Changing a minibinder against a Streptomyces DUF4365 domain-containing protein

The target is a DUF4365 domain-containing protein from Streptomyces, or possibly one domain of it: MIHDSAGDDFLLTGLPMSASLEEISRHRLGMVVTGAKFHLCNPTLDYDAIDTIIASSQEYEEWYAPSIKVQLKCSASRNVTRLLRNGTISFSLDRASYTKLSNPKRHTPTLLVVLLLPEASDPAEYVQQTEDGLTSPGPLLFSDPSGWRPLPPGQMSGTVSLRPMDLLSPARLQDLMKTFGDGGDW

The starting minibinder has 65 residues: DDEEITNIPQFEIDDDDNIFGLFPAFDEDDNLYAYAYTRGSSEPTKYRAEEIADNRYRLVPIEED

The predicted pose of the binder on its target:
């Protein structure tokens, strides 16, 4: 239980902002996954830095019903995400997650997925419902940890380079799943 | 280039372009580009940026010659 003072009434006003962002990111991923005709599975015992699993029910050339493990992050903070001149976004990831996701002994395909949000004071700013439909700002980007550099000893966080072109759209997710399902690498 | 952008370029977007997100990028000659996300596309589109005022830009399609 956490305290509150003049802004601390979250029990009376609903979810705190951080929890709202986590839920929004989960739903954003779920919409993309559903649009790709895949589904999400919630792991029961997943402590290897995996929040959810994207599962296909299709048979591919190498695998039947392959899946992709996902760590899902959401950031509205410029302290965690920094825009670089070369067009990439620098995202800071804690050491525990970085080392677990990038472990070369992983045998299943794994992605880091990050929802980059603008700063806001109210989670309603992230969900705009109009007569034309529902919109939610910010791209859902992905990174393949197999290409990450080893984290130097003693460093408490790792830098992940996100590219705007690595947008996790339904079509892109279908391509990723097919590449793995057919026995290829990303 | 791994240098952080400290003065983030401002882009003017025409509502008819259906653009809902932009990321600036500079090439090795310091020319400004942008990756734009459009409704209905699975990949961003790369544009050149043309300065129209101090730190304000419009998007210019990249033409194939």
């Amino acid at each position: 239980m956490i305290h509150d003072s003049a802004g601390d009434d979250f029990l009376l006003t609903g979810l705190p902002m951080s929890a709202s962002l986590e839920e929004i990111s989960r739903h954003r991923l779920g919409m993309v996954v559903t649009g790709a005709k895949f589904h999400l599975c919630n792991p029961t015992l997943d402590y290897d830095a995996i929040d959810t699993i994207i599962a296909s029910s299709q048979e591919y050339e190498e695998w039947y019903a392959p899946s992709i493990k996902v760590q899902l992050k959401c950031s509205a903070s410029r302290n965690v995400t920094r825009l670089l001149r070369n067009g990439t976004i620098s995202f800071s990831l804690d050491r525990a997650s970085y080392t677990k996701l990038s472990n070369p002994k992983r045998h299943t395909p794994t992605l880091l997925v990050v929802l980059l949000l603008p700063e806001a004071s109210d989670p309603a700013e992230y969900v705009q419902q109009t007569e034309d439909g529902l919109t939610s700002p910010g791209p859902l980007l992905f990174s393949d940890p197999s290409g990450w550099r080893p984290l130097p000893p003693g460093q408490m966080s790792g830098t992940v380079s996100l590219r705007p072109m690595d947008l996790l759209s339904p079509a892109r997710l279908q391509d990723l799943m097919k590449t793995f399902g057919d026995g290829g690498d990303w | 280039d791994d240098e952080e952008i400290t003065n983030i370029p401002q882009f003017e977007i025409d509502d008819d372009d259906n653009i809902f997100g932009l990321f600036p990028a500079f090439d090795e000659d310091d020319n400004l580009y942008a990756y734009a996300y459009t409704r209905g596309s699975s990949e961003p589109t790369k544009y050149r940026a043309e300065e129209i005022a101090d730190n304000r830009y419009r998007l210019v399609p990249i033409e194939e010659d």

Everything said here about binding, both the structures and the outcomes, comes from computational prediction rather than measurement.

The site has two main parts. Along the target's R82 to N86, a strand running into a loop, the binder makes backbone hydrogen bonds and salt bridges. The other part is a largely hydrophobic surface that includes target I89, L116, P139, P164, M165 and L167, met by side chains from the binder's second and third strands. Each variant is made from the best design so far, called the parent, and compared with it. Changes are always in the binder.

1. Y37F removes the hydroxyl from a third-strand tyrosine that lies against target P139, P164 and L167 and hydrogen bonds to the P164 backbone. The variant ranks about level with the parent, which stays. F37 keeps the ring contacts without the hydrogen bond, and binder P24 now meets target L83. The hydroxyl appears to add little.

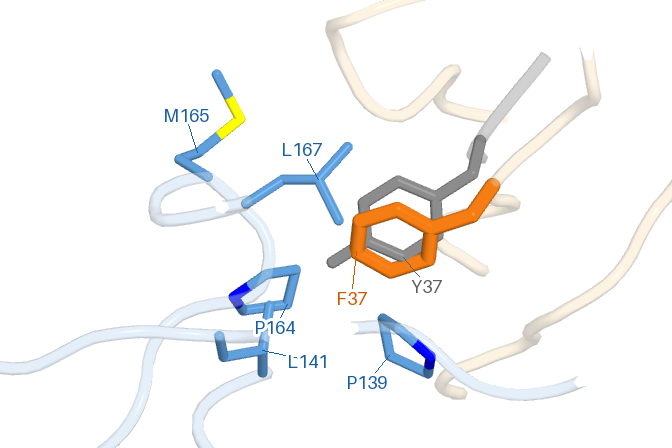
Y37F near target P139, P164 and L167, with the old side chain gray, the new one orange and target residues blue. Throughout, dashed lines are the polar contacts of just the one model drawn; the text goes by what most predictions agree on, which may be fewer bonds.

2. E4T, D30A and S42G come together. Binder E4 and D30 form salt bridges with target R82 and R85 respectively, while loop residue S42 only grazes target L167, S169 and A171. Predicted affinity falls sharply, and the changes are dropped. The binder can no longer be placed reliably on the target. Removing both acidic partners of the arginines is a plausible cause, but no single change is isolated.

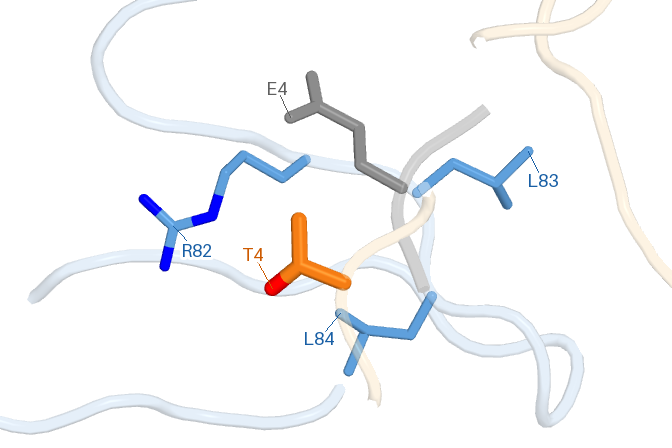
E4T beside target R82, L83 and L84.

3. F23I replaces a second-strand ring that touches target L83, I89, L116, P139 and P164. The variant scores far above the parent and takes its place. I23 keeps only the contacts with I89 and P164, but binder F20 now rests against target P137 and G138 and forms a backbone hydrogen bond with G138. The smaller, branched side chain may let the strand settle more closely against that target loop.

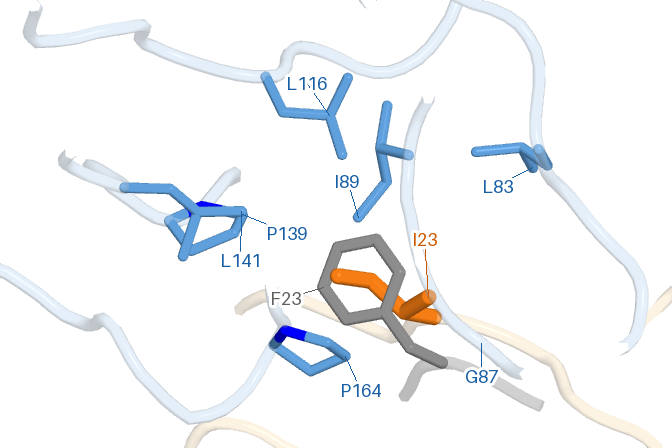
F23I among target L83, I89, L116, P139 and P164.

4. F20K, P24F and P44S alter the ring beside target P137 and G138, a second-strand proline on target L83, and a loop proline on target M165. This variant ranks far worse and is set aside. With no dependable model of the complex, the cause is uncertain. A charge replacing a ring could spoil packing, and losing the prolines could loosen the binder's backbone.

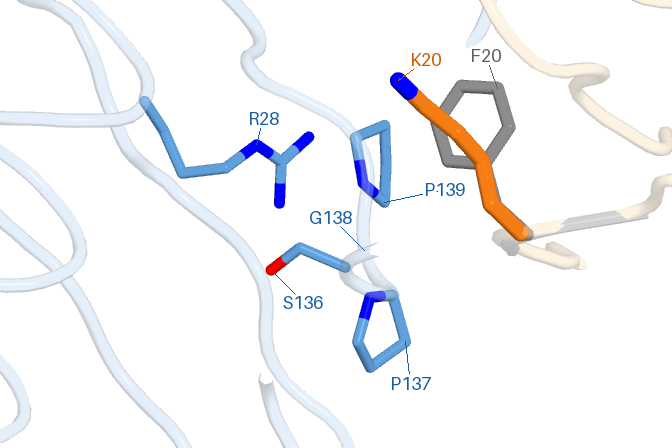
F20K near target S136, P137 and G138.

5. F20M, A25I and F26W all lie in the second strand. In the parent, F20 meets target P137 and G138, A25 brushes target R85, N86 and G87, and F26 lies against target R85, bonded backbone to backbone. The set is predicted to be very harmful and is not kept. M20 touches target T135 and S136 instead, without the G138 hydrogen bond, and binder P24 loses target L83. I25 presses on N86 and G87, while W26 retains the old contacts. Either the lost ring at 20 or the added bulk at 25 and 26 could unseat the strand.

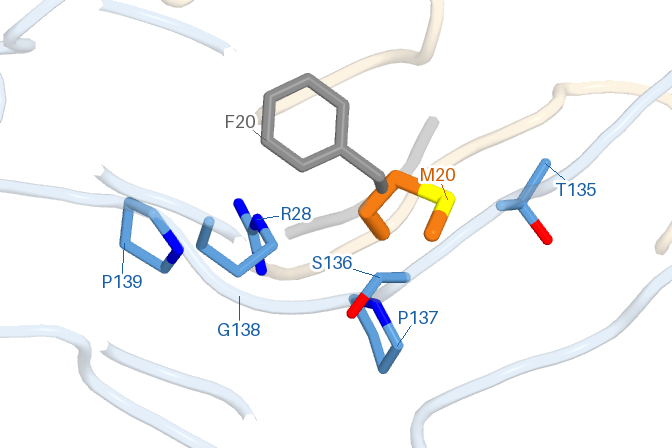
F20M beside target T135, S136, P137 and G138.

6. E4L, I8W and A25I change the glutamate paired with target R82, a loop isoleucine on target R78, and the alanine skimming target R85 to G87. The variant scores far below the parent, which stands. L4 touches target R82 and L84, W8 touches R78 and L83, and I25 touches N86 and G87. Binder I23 and R39 also reach target G87 and T135 respectively. These added contacts do not explain the fall. The salt bridge is gone, but A25I is shared with the previous variant, so crowding at the target loop is one suspect.

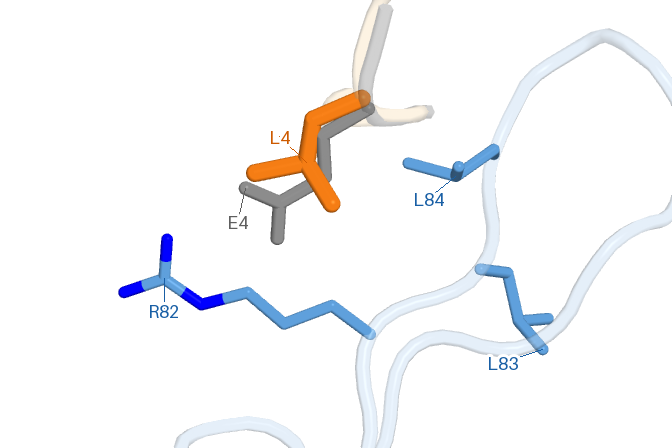
E4L beside target R82, L83 and L84.

7. I8W, P24F and F26E replace residues that rest on target R78, L83 and R85, in that order. Predicted affinity falls steeply, so the parent is retained. No trustworthy placement emerges for the binder. A glutamate might seem a natural partner for R85, but any such benefit fails to offset the other effects, which may include losing the F26 ring and accommodating large aromatics at 8 and 24.

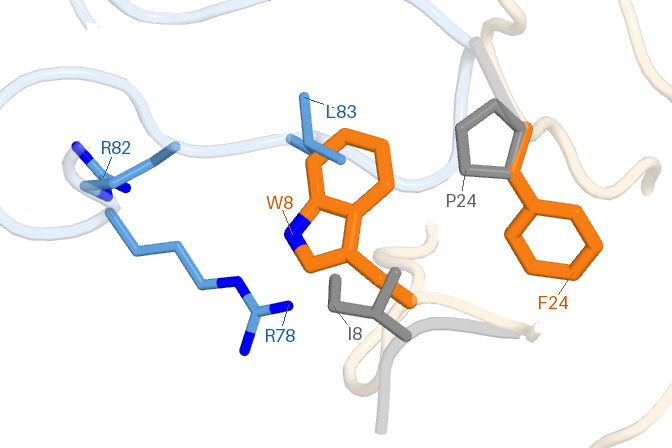
I8W and P24F near target R78, R82 and L83.

8. Y37F is now made in the parent carrying I23, where Y37 touches target P139, L141, P164 and L167 and bonds to the P164 backbone. The change is predicted to be harmless, with no clear gain, and is not adopted. F37 holds the same nonpolar contacts, and binder P44 additionally reaches target P164. Again the hydroxyl seems dispensable on this hydrophobic surface.

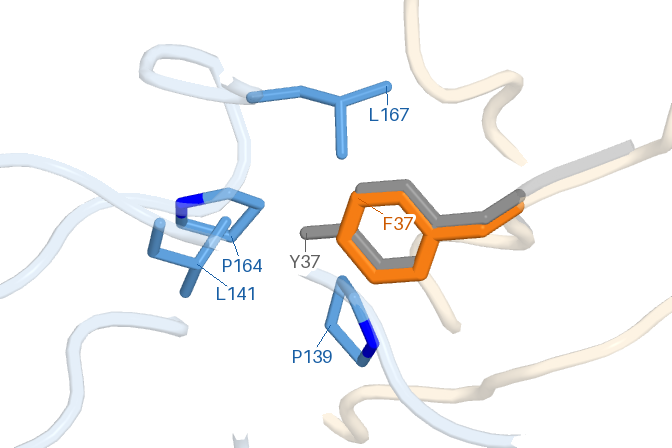
Y37F among target P139, L141, P164 and L167.

9. P24L alone replaces the proline lying against target L83. It ranks far worse and is discarded. The prediction gives no reliable arrangement of the two proteins. Since leucine is also hydrophobic, proline's compact shape or its restraint on the backbone probably matters. Losing this proline could also account for variants 4 and 7, which both carry P24F.

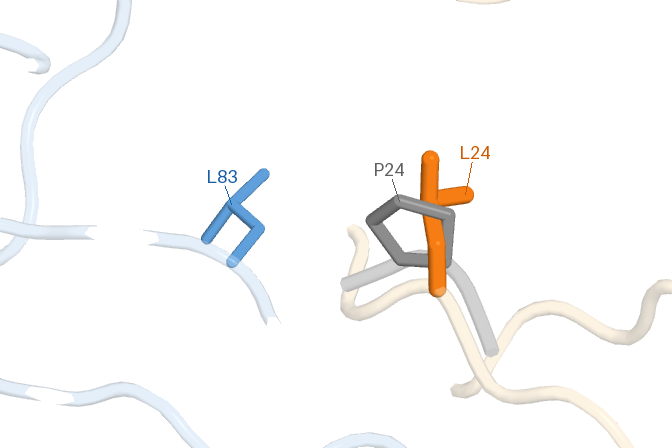
P24L beside target L83.

10. E4Y, F20N and Y37V alter the salt bridge to target R82, the ring at target P137 and G138, and the ring on target P139, L141, P164 and L167. The variant scores far below the parent and goes no further. The binder shifts: Y4 lies on target R82 and L84, N20 has no lasting contact, V37 reaches only L167, and binder Y35 loses target M165. Binder E3 gains a salt bridge to target R85, and I23 meets target G87. Removing the rings at 20 and 37 probably undermines the hydrophobic side of the interface, though the effects cannot be separated.

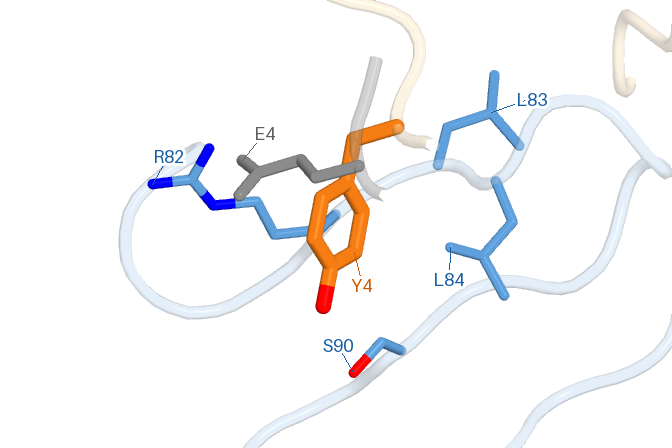
E4Y near target R82, L83 and L84.

11. I8P puts a proline in place of the loop isoleucine that touches target R78. Predicted affinity is essentially unchanged, and the parent stays. P8 makes no consistent contact with the target, which suggests that the isoleucine's contact with R78 contributes little.

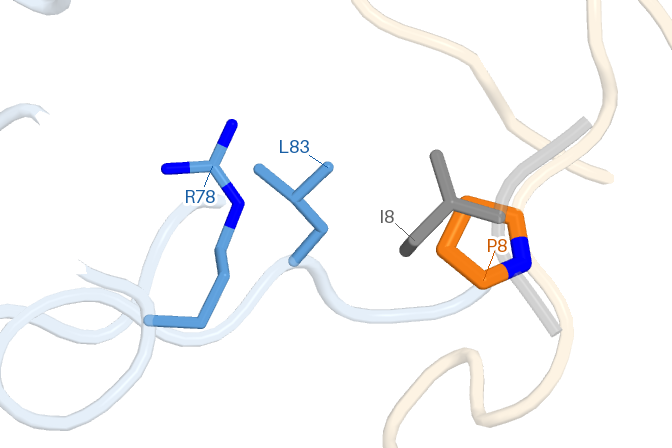
I8P near target R78 and L83.

12. D2V, I8P and F20Y change an aspartate that just brushes target L84, the isoleucine on target R78, and the ring against target P137 and G138. The variant ranks better and becomes the parent. V2 rests on target L84 and N86, P8 here touches R78, and Y20 keeps the contact and backbone bond with G138, though not the contact with P137. Binder I23 gains target G87, and R39 gains target T135. Valine plausibly suits a leucine neighbour better than aspartate does, and tyrosine preserves a ring at 20. I8P is neutral alone, but the gain cannot be assigned to any one change.

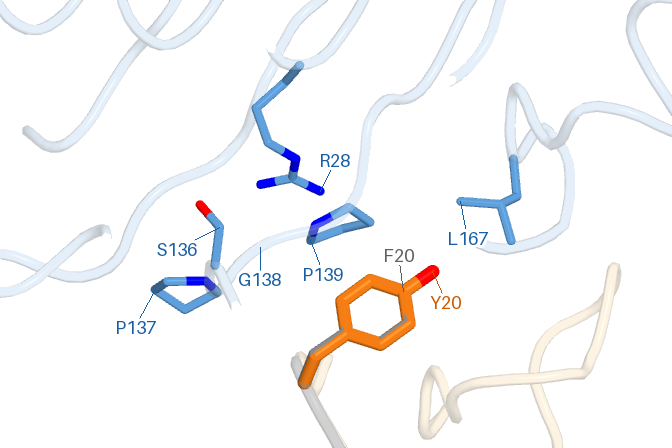
F20Y beside target P137, G138 and P139.

13. I5E introduces a charge at a loop residue that lies along target L83, L84 and R85 and shares a backbone hydrogen bond with L83. The change is predicted to be severely harmful and is rejected. The model no longer settles on a bound position. Glutamate could in principle make the same backbone bond, so the likely problem is a charged side chain where hydrophobic packing is needed.

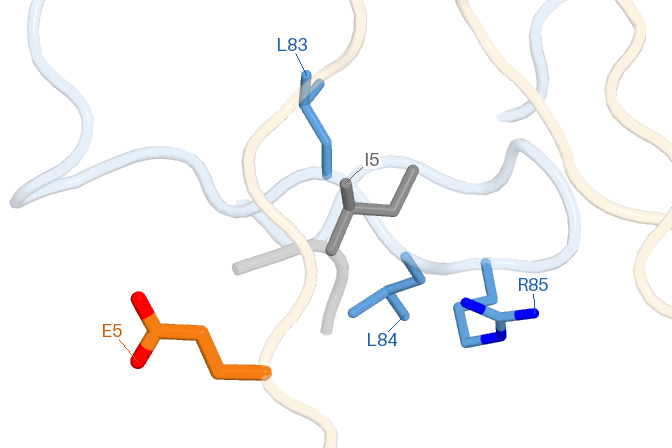
I5E alongside target L83, L84 and R85.

14. D17L swaps an acidic loop residue, which has no regular contact with the target, for a hydrophobic one. The variant scores about the same as the parent and is not taken up. L17 finds no stable partner either, probably because the position lies outside the interface. Binder R39 loses target T135 at no apparent cost.

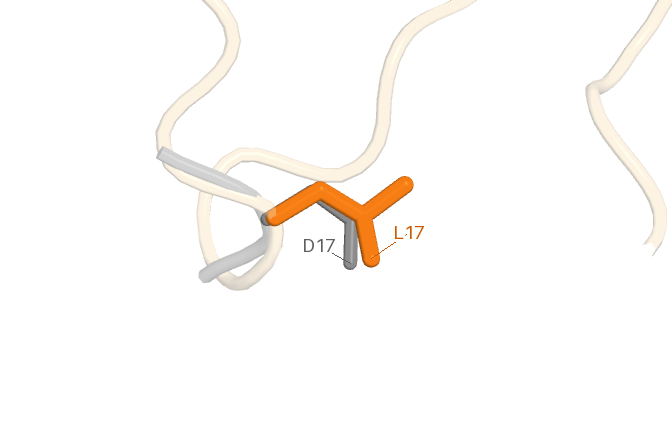
D17L, with no target residue near enough to be drawn.

15. V2A, E4L and A25G change the valine on target L84 and N86, the glutamate paired with target R82, and the alanine at the edge of target R85 to G87. Predicted affinity holds roughly steady, leaving the parent in place. A2 keeps the valine's contacts, L4 lies against R82 without a salt bridge, and G25 only skims R85 and G87. Binder E3 gains a salt bridge with target R85, Y33 bonds to the target N86 backbone, and I23 loses target G87. The E4 salt bridge thus seems replaceable here, perhaps because the new bonds compensate. That points toward A25I or I8W as the trouble in variant 6.

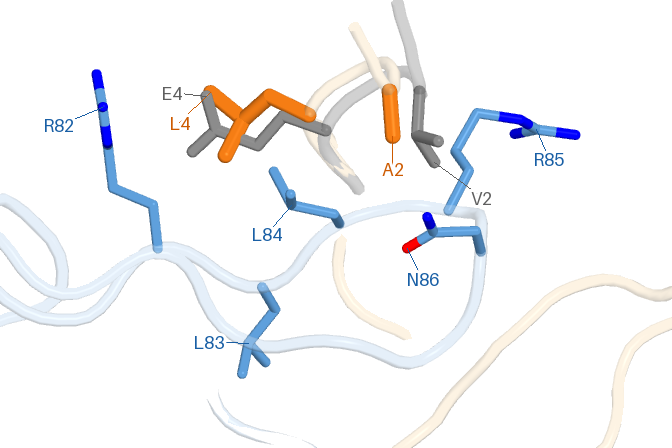
E4L and V2A near target R82, L84 and N86.

The best design overall is variant 12, which carries D2V, I8P, F20Y and F23I: DVEEITNPPQFEIDDDDNIYGLIPAFDEDDNLYAYAYTRGSSEPTKYRAEEIADNRYRLVPIEED

It ranks far better than the starting design, and its interface is predicted with confidence.

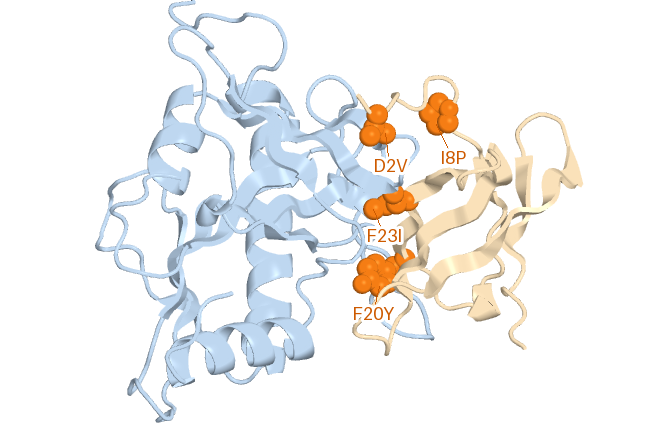
The whole final complex, with the target pale blue, the binder pale orange and side chains that differ from the start as orange spheres.

The predictions favor a binder that holds both parts of the site. Along target L83 to R85, binder E3, I5 and F26 supply backbone hydrogen bonds, and single changes argue for keeping the hydrophobic I5 and the proline at 24, both against target L83. Binder E4 and D30 pair with target R82 and R85. E4 can give way to leucine in at least one setting, while D30 and F26 are never changed alone. A small nonpolar residue appears to suit binder position 2.

On the hydrophobic side, the predictions clearly favor isoleucine over phenylalanine at binder position 23, against target I89 and P164. Evidence from combined changes also supports an aromatic ring at 20, beside target G138, a ring at 37, with or without its hydroxyl, and a small residue at 25. Position 8 tolerates proline, and 17 tolerates leucine. The changes to avoid are an acidic residue at 5, a larger hydrophobic residue in place of P24 and, less certainly, bulk at 8 or 25, loss of the rings at 20 and 37, or removal of E4 and D30 together.